# A nanobody against the strands of an endosialidase

The surface this nanobody covers on an endosialidase from Eubacteriales is built mostly of strands. It includes a cluster of charged side chains, a hydrophobic patch beside accessible backbone, and a short loop that meets the nanobody's framework.

Target sequence, possibly one domain of the protein: MKLEKLISAAKGLLNFGDCESVEKQKQEGFELDGNIYNIKSHKEITRLEKNSYLLYESVPGTVVTDFCVGASEVTFTVNGVEPVQVTLGLEPDAEYRLLINSTQVGKVNANHSGKISFSLSFDAGAQKIKMEKK

Starting nanobody: EVQLVESGGGLVQPGGSLRLSCAASGFTSPLLFAAWFRQAPGKEREFVAESIWRSDTDYGASVVGRFTMSRDDSKNTVYLQMNSLRAEDTAVYYCAATKMTVITGDYDYWGQGTLVTVSS

Backbone model:
């Protein structure tokens, strides 16, 4: 699966990814609300950087819709083919609550570089994610 | 028992290079996060580099372009190649790691550190 554009914005929300191409697809310098986004995506990885820092990554690749970074939470819908490991770039050492399809899965602190990682599968289709700062 | 052991620290002149190694033992799977941190006397611990399994490496702003991190998952070893060293790179360098799990954020394991001194 892949989106019509590798990265786009609608109503201030980001949409990105191509998890079917063999060759890595890249777009740099996508501007939204004063921020610069770089995306690379194909079947093996989807990675979005905001201002040169990791914001979202999956291994293997995914497509992401309605990606929103709020004041205290990150929300998005993600879909893919294979089970994936997702990593988010968040506030270092802060505690977060992960919800998948509105069900709380756990609480965890972001590491010293601001990352939290978790696994997903797509047997039930697209997954709705909320990573909420506590 | 799981252990991280750094090596390769020492005294080097400004402009020189060093290669640090971090050997991980006691693991049954590849590391999810592998990272380098450093701490100079009287300063807070500073992020240097982090590798996510099957992914690119992220670098701290103060070292990007000069340091290169790599990993050899077959040996459970990570490396930090430090080039164009400066006096401000003087610090104890720590290796940190996180094992594979369903949800994680913290580093589960830390090494004891290796001292790098950059001095003319």

All structures here are predicted, and the effect of each change is inferred from the modelled interface rather than measured. Each variant is made from the template, meaning the best design so far. Numbering is sequential along each chain and follows no antibody scheme. Residues belong to the binder unless marked as the target's.

## The binding loops on the strand face

Variant 1 changes phenylalanine 33 to tyrosine in CDR1 and valine 102 to isoleucine in CDR3. Phe33 rests against target Thr87, Lys115 and Ser117, while Val102 pairs its backbone with that of target Ser119. Computed binding goes down sharply, and the binder has no reliable placement. The added hydroxyl may be hard to bury, though the larger residue at 102 could also be responsible.

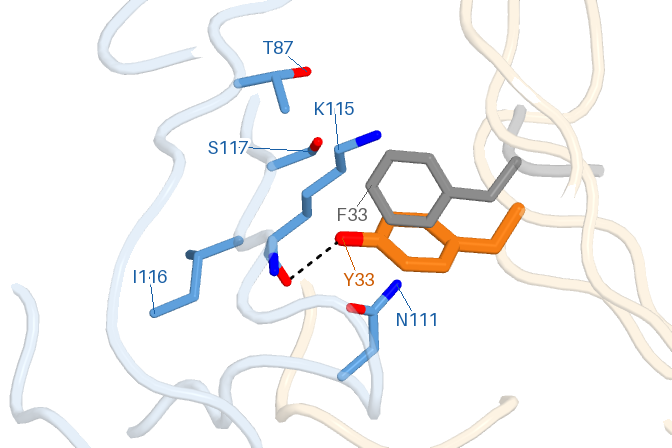
Phenylalanine 33 to tyrosine near target Thr87, Lys115 and Ser117, with the old side chain gray, the new one orange and target residues blue. Each close-up shows one of several predicted models, with close polar atoms joined by dashes; the text counts only contacts that most of the models share.

Variant 2 changes only phenylalanine 33 to methionine, at the same site over target Thr87, Lys115 and Ser117. Again computed binding goes far down, leaving no dependable contacts to read. Methionine is hydrophobic but flexible, which suggests that this site needs the shape of a flat, rigid ring.

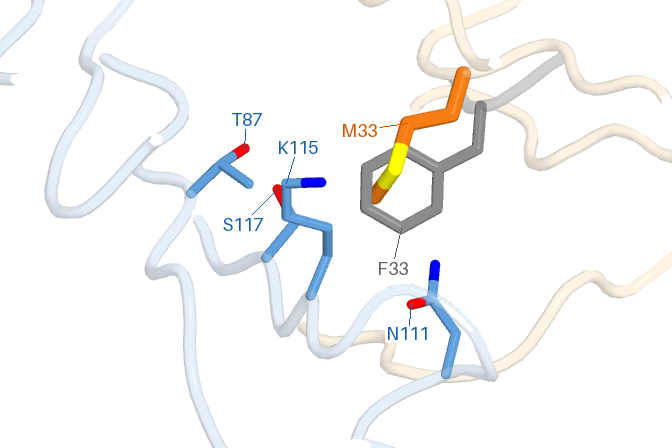
Phenylalanine 33 to methionine, with target Thr87, Asn111, Lys115 and Ser117.

Variant 3 changes serine 55 to glycine in CDR2 and isoleucine 103 to leucine in CDR3. Ser55 hydrogen-bonds to target Glu57, and Ile103 lies against target Leu98, Val108 and Phe118. Computed binding goes up, and both changes enter the template.

Gly55 only grazes the target, but neighboring Asp56 gains contact with target Arg47 and a backbone hydrogen bond to target Glu57. Leu103 sits on target Gly106 and Val108. Glycine's backbone freedom may let CDR2 settle closer, and leucine may fit the patch better, but this variant cannot separate the two.

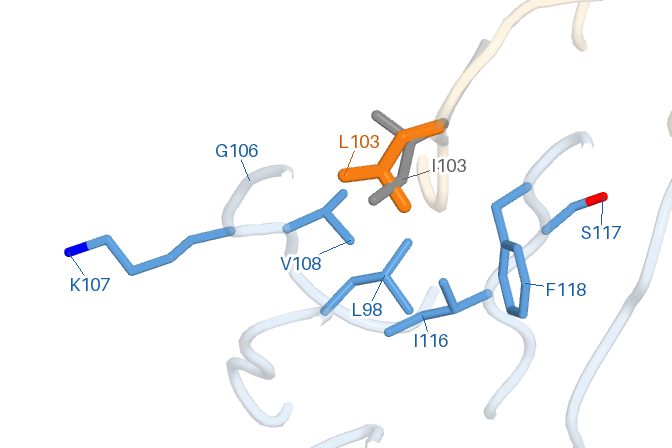
Isoleucine 103 to leucine, with target Leu98, Gly106, Val108 and Phe118.

Variant 4 changes methionine 100 to serine, at a CDR3 position that only brushes target Gln85. Computed binding goes down steeply, and the arrangement of the complex becomes uncertain. So faint a contact does not explain the loss. Methionine may instead help hold CDR3 in shape.

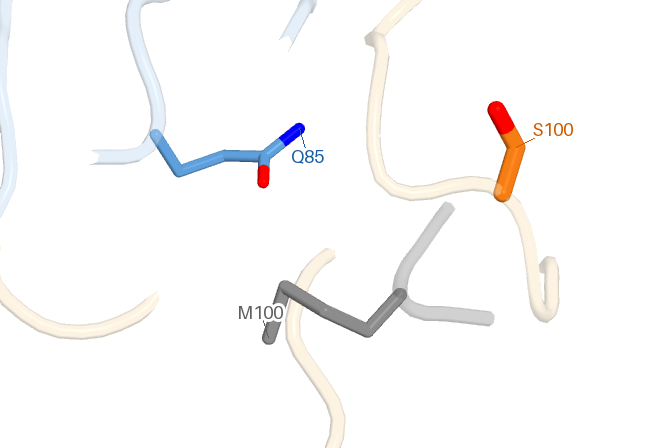
Methionine 100 to serine near target Gln85, overlaid on the template's pose.

## CDR2 and the charged cluster

Variant 5 changes glutamate 50 to tryptophan and leucine 103 to methionine. Glu50, in CDR2, forms a salt bridge with target Lys115 and hydrogen bonds with target Asn111 and Ser113. Leu103 touches target Gly106 and Val108. Computed binding goes down heavily, with no trustworthy pose. A bulky, neutral indole cannot replace a carboxylate's interactions, a plausible cause, although Met103 may contribute.

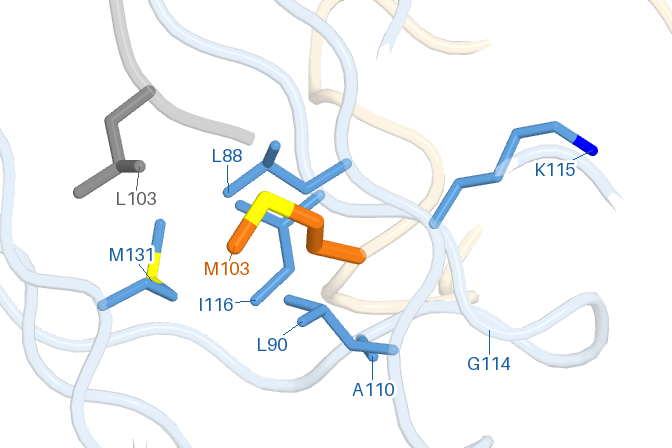
Leucine 103 to methionine, overlaid on the template's pose, with target Leu88, Leu90, Ala110 and Ile116.

Variant 6 changes glycine 55 to serine and methionine 100 to lysine. Gly55 lightly touches target Ile45, Glu57 and Val59, and Met100 skims target Gln85. Computed binding goes a long way down, and no clear complex emerges. As in variant 4, a polar replacement for Met100 may unsettle CDR3, while serine may also restrict CDR2.

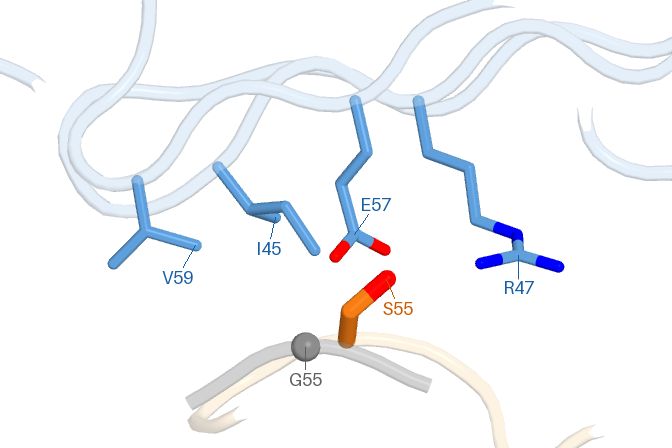
Glycine 55 to serine, overlaid on the template's pose, with target Ile45, Arg47, Glu57 and Val59.

Variant 7 changes isoleucine 52 to asparagine in CDR2 and tyrosine 107 to leucine in CDR3. Ile52 leans on target Thr87 and Lys115, and Tyr107 on target Asn111. With this pair, computed binding goes down sharply and the binder's position is unresolved. Losing either the nonpolar packing at 52 or the broad ring at 107 could account for it.

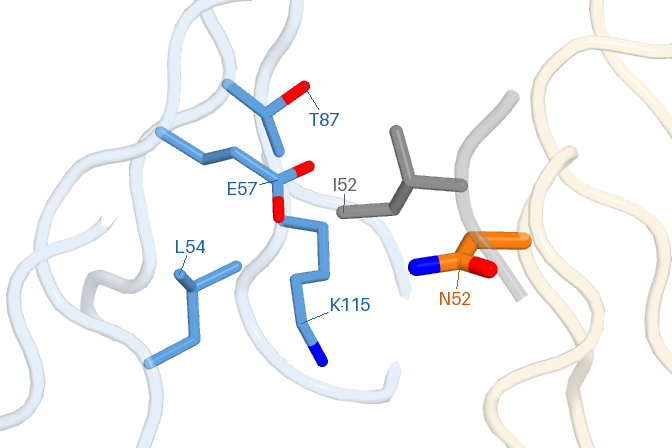
Isoleucine 52 to asparagine, with target Leu54, Glu57, Thr87 and Lys115.

Variant 8 changes glutamate 50 to glutamine and aspartate 58 to glutamate. Both original CDR2 acids form salt bridges with target Lys115, and Asp58 also pairs with target Arg47. Computed binding goes far down, without a credible pose. One change removes a charge and the other lengthens a charged side chain, so the network may depend on charge, spacing or both.

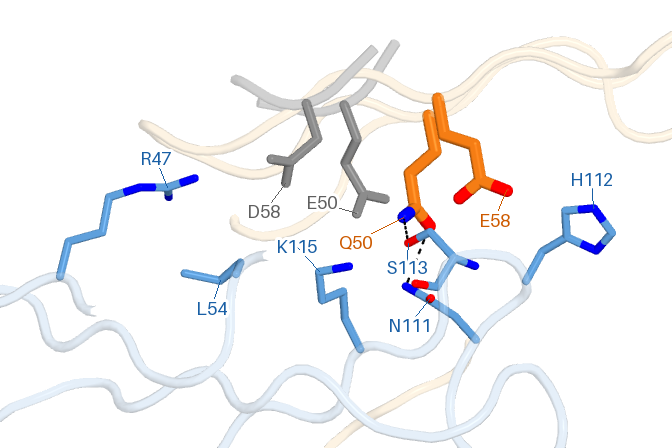
Glutamate 50 to glutamine and aspartate 58 to glutamate, with target Arg47, Ser113 and Lys115.

## CDR3 along the target's backbone

Variant 9 changes lysine 99 to arginine and valine 102 to tryptophan. Lys99 has no consistent target contact, and Val102 makes a main-chain hydrogen bond with target Ser119. Computed binding goes up, so the template takes both changes. Trp102 keeps that bond and adds packing against target Val105, while Arg99 still has no steady partner on the target. The indole's reach onto nonpolar surface is the likelier explanation, though an indirect effect of arginine remains possible.

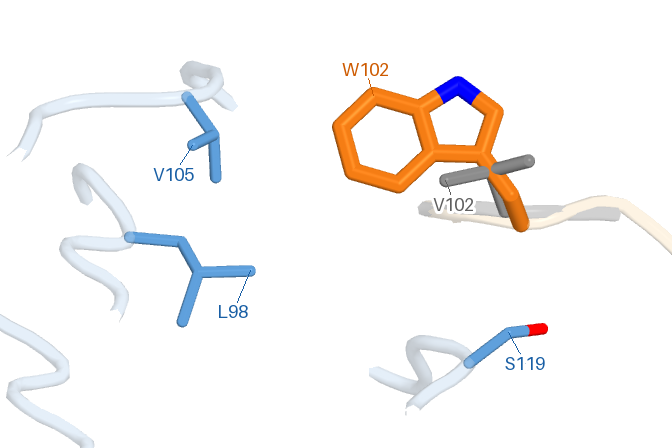
Valine 102 to tryptophan, with target Leu98, Val105 and Ser119.

Variant 10 changes aspartate 106 to threonine, where the acid makes glancing contact with target Asn109, Ala110 and Asn111. Here computed binding goes up, and Thr106 is carried forward. It only grazes target Asn109 and Asn111, and Gly105 loses a hydrogen bond to target Asn111 while keeping their backbone pairing. These contacts do not explain the gain. Perhaps a neutral side chain is easier to shield from water than an unpaired charge.

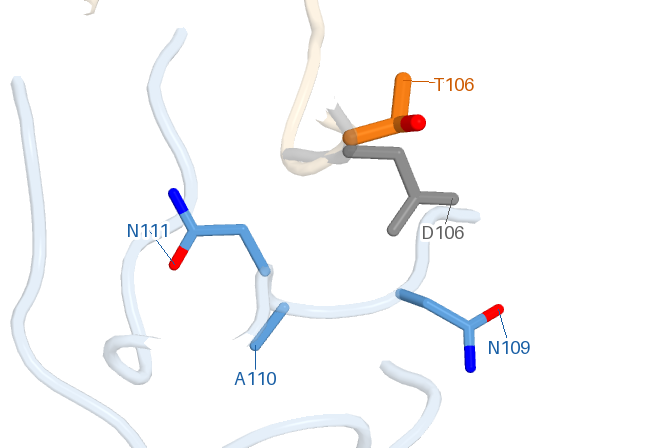
Aspartate 106 to threonine, with target Asn109, Ala110 and Asn111.

Variant 11 changes tryptophan 102 to methionine and glycine 105 to arginine. Trp102 contacts target Val105 and Ser119, and Gly105 bonds backbone to backbone with target Asn111. Computed binding goes down steeply, and the binder cannot be placed with confidence. Arginine may not fit where the main chains approach so closely, and losing the indole could add to the cost.

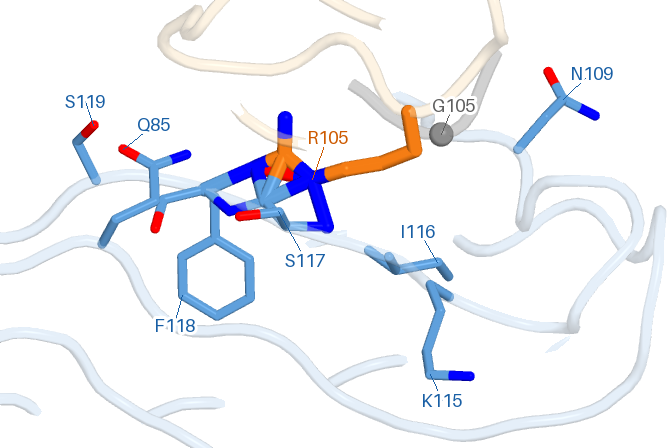
Glycine 105 to arginine, with target Asn109, Lys115, Ile116 and Ser117.

Variant 12 changes phenylalanine 33 to leucine and glycine 105 to methionine. In this template, Phe33 touches target Thr87 and Lys115, and Gly105 pairs with target Asn111. Computed binding goes down by a wide margin, with no settled pose. This fits a need for the ring at 33, as variant 2 suggests, and possibly a lack of room at 105.

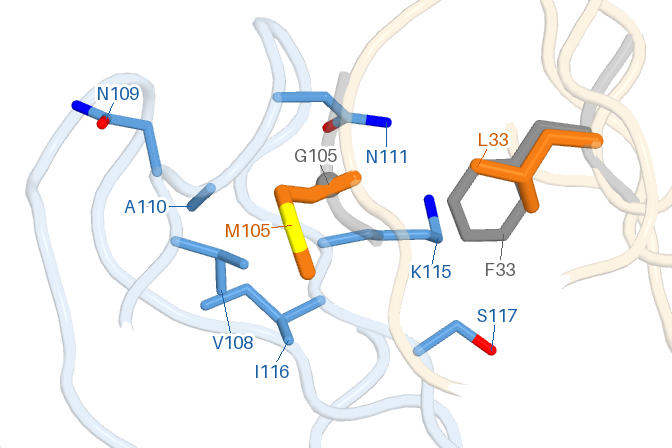
Glycine 105 to methionine and phenylalanine 33 to leucine, with target Asn111, Lys115 and Ser117.

## The charged cluster and the hydrophobic patch

Variant 13 changes glutamate 50 to leucine and glycine 55 to serine. Glu50 hydrogen-bonds to target Ser113 and lies against target Lys115 in a salt bridge. Gly55 skims target Ile45, Glu57 and Val59. Computed binding goes far down, and the new contacts are too uncertain to read. Every replacement tried at 50 removes the charge, a likely shared cause, but each comes with a second change.

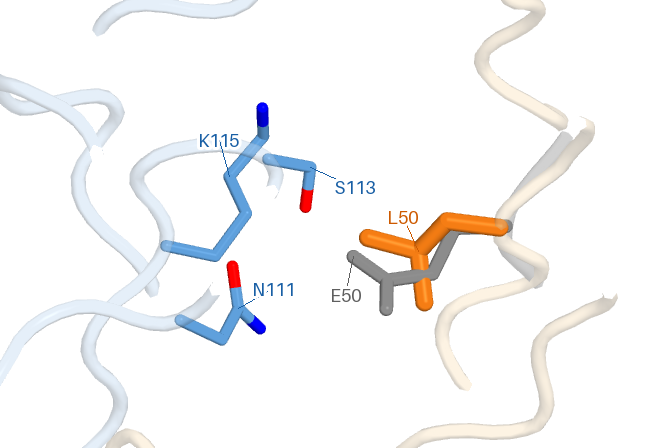
Glutamate 50 to leucine, with target Asn111, Ser113 and Lys115.

Variant 14 changes tryptophan 102 to valine and leucine 103 to isoleucine, restoring the starting residues. Trp102 covers target Val105, and Leu103 covers target Gly106 and Val108. Computed binding goes down sharply. Val102 keeps the backbone bond to target Ser119 but no longer packs against target Val105, and Ile103 meets target Leu98, Val108 and Phe118. Glu50 gains a hydrogen bond to target Asn111, while Tyr107 loses one to target Ser113. Coverage of target Val105 and Gly106 appears to matter.

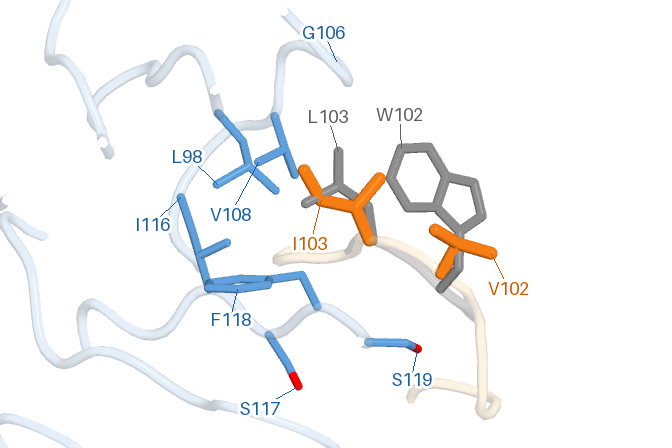
Leucine 103 to isoleucine and tryptophan 102 to valine, with target Leu98, Val108, Phe118 and Ser119.

Variant 15 changes tryptophan 102 to isoleucine and leucine 103 to tryptophan, again replacing the side chains over target Val105, Gly106 and Val108. Computed binding goes down heavily, and no convincing complex forms in the prediction. Moving the indole along by one residue may both uncover target Val105 and crowd the space that leucine fills.

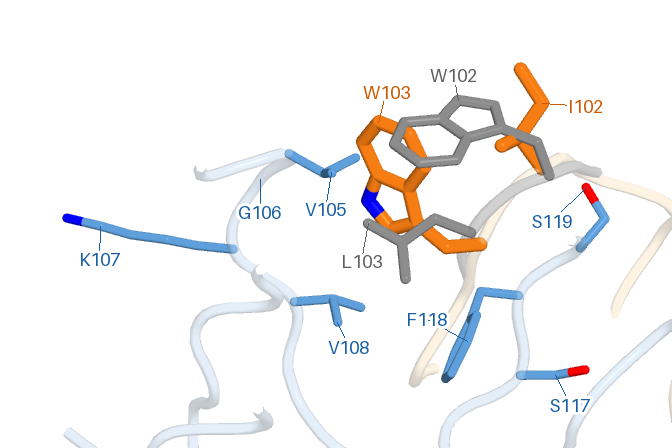
Leucine 103 to tryptophan and tryptophan 102 to isoleucine, with target Val105, Gly106 and Val108.

Variant 16 changes leucine 103 to isoleucine alone, over target Gly106 and Val108. Computed binding goes down. Ile103 trades target Gly106 for target Leu98 and Phe118, and Glu50 gains a hydrogen bond to target Asn111, so added contacts need not mean a better fit. Isoleucine branches next to the backbone, which may suit this loop less well. The larger drop in variant 14 suggests that Trp102 makes its own contribution.

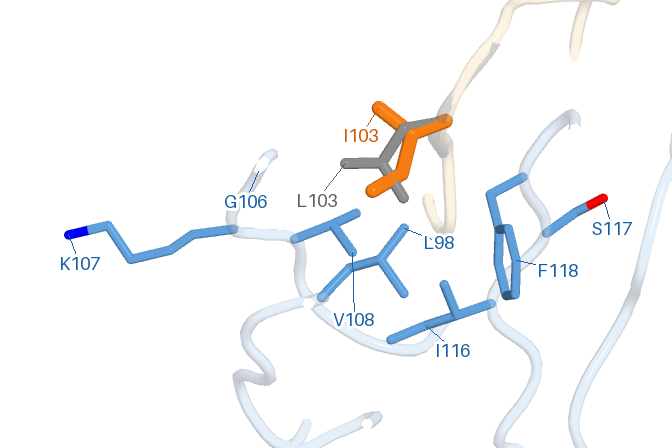
Leucine 103 to isoleucine, with target Leu98, Gly106, Val108 and Phe118.

## CDR2 beside target Glu57

Variant 17 changes isoleucine 52 to histidine and tryptophan 53 to tyrosine. Ile52 rests on target Thr87 and Lys115, while Trp53 just reaches target Val59. Computed binding goes up, and both changes join the template.

His52 lies against target Glu57 and hydrogen-bonds to it, whereas Tyr53 remains marginal. Phe33 regains contact with target Ser117, Glu50 loses its packing against target Lys115 but keeps the salt bridge, and Asp58 is no longer near the like charge of target Glu49. Histidine offers both a ring and a hydrogen-bond donor, which plausibly suits this spot, though its effect is not separated from that of Tyr53.

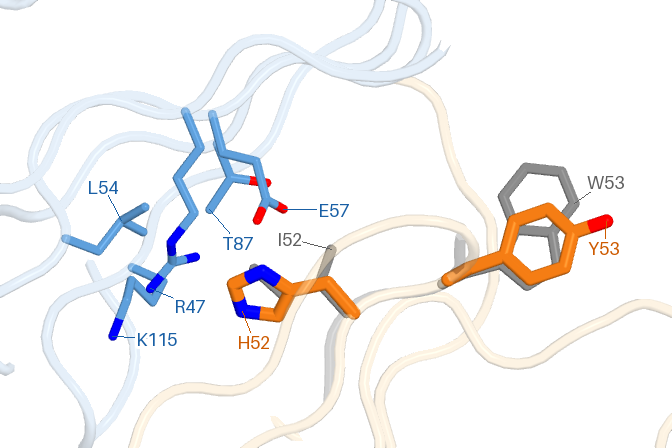
Isoleucine 52 to histidine and tryptophan 53 to tyrosine, with target Glu57, Thr87 and Lys115.

Variant 18 changes glycine 55 to serine and tryptophan 102 to tyrosine. Gly55 brushes target Ile45, Glu57 and Val59, and Trp102 contacts target Val105 and Ser119. Computed binding goes far down.

Ser55 hydrogen-bonds to target Glu57, but Asp56 loses its backbone bond to that residue, Arg54 leaves target Val59, and Asp58 again approaches target Glu49. His52 gains contact with target Thr87. Tyr102 keeps the backbone pairing without covering target Val105. A shifted CDR2 and reduced CDR3 packing probably outweigh the new contacts.

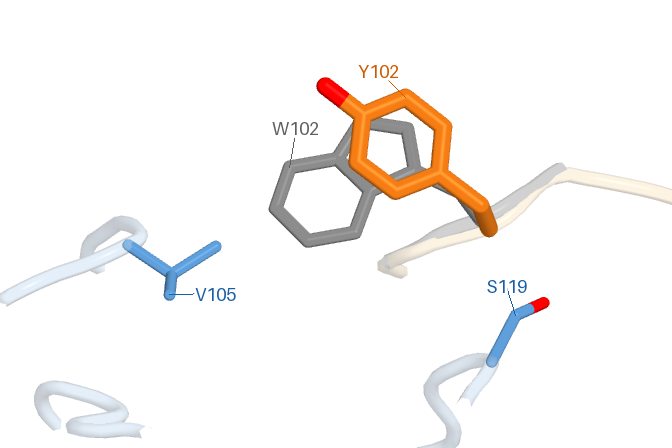
Tryptophan 102 to tyrosine, with target Val105 and Ser119.

## The whole interface

The best design is variant 17, with computed binding far above that of the start. It carries His52, Tyr53, Gly55, Arg99, Trp102, Leu103 and Thr106.

Final nanobody: EVQLVESGGGLVQPGGSLRLSCAASGFTSPLLFAAWFRQAPGKEREFVAESHYRGDTDYGASVVGRFTMSRDDSKNTVYLQMNSLRAEDTAVYYCAATRMTWLTGTYDYWGQGTLVTVSS

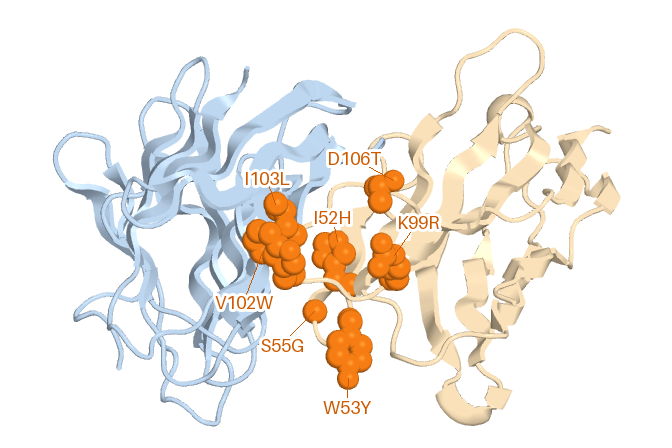
The final complex, with the target pale blue, the binder pale orange and side chains that differ from the start as orange spheres.

The predictions favor a CDR3 that pairs its backbone at 102, 104 and 105 with target Ser119, Ser117 and Asn111. They prefer tryptophan at 102 over target Val105, leucine at 103 over target Gly106 and Val108, and neutral threonine rather than aspartate at 106.

In CDR2, the favored arrangement keeps the acids Glu50, Asp56 and Asp58 facing target Lys115, Lys40 and Arg47, with histidine at 52 bonding to target Glu57 and flexible glycine at 55. Phe33 supplies a flat ring over target Thr87 and Lys115. Tyr107 and the framework aromatics Phe37, Phe47 and Trp110 surround target His112 and Ser113, although the framework is untested.

The single changes argue against methionine at 33, isoleucine at 103 and serine in place of Met100, however little that methionine touches. Less certainly, because the evidence comes from paired changes, the predictions also disfavor removing the charge at 50, restoring serine at 55, shrinking the side chain at 102 and adding bulk at 105.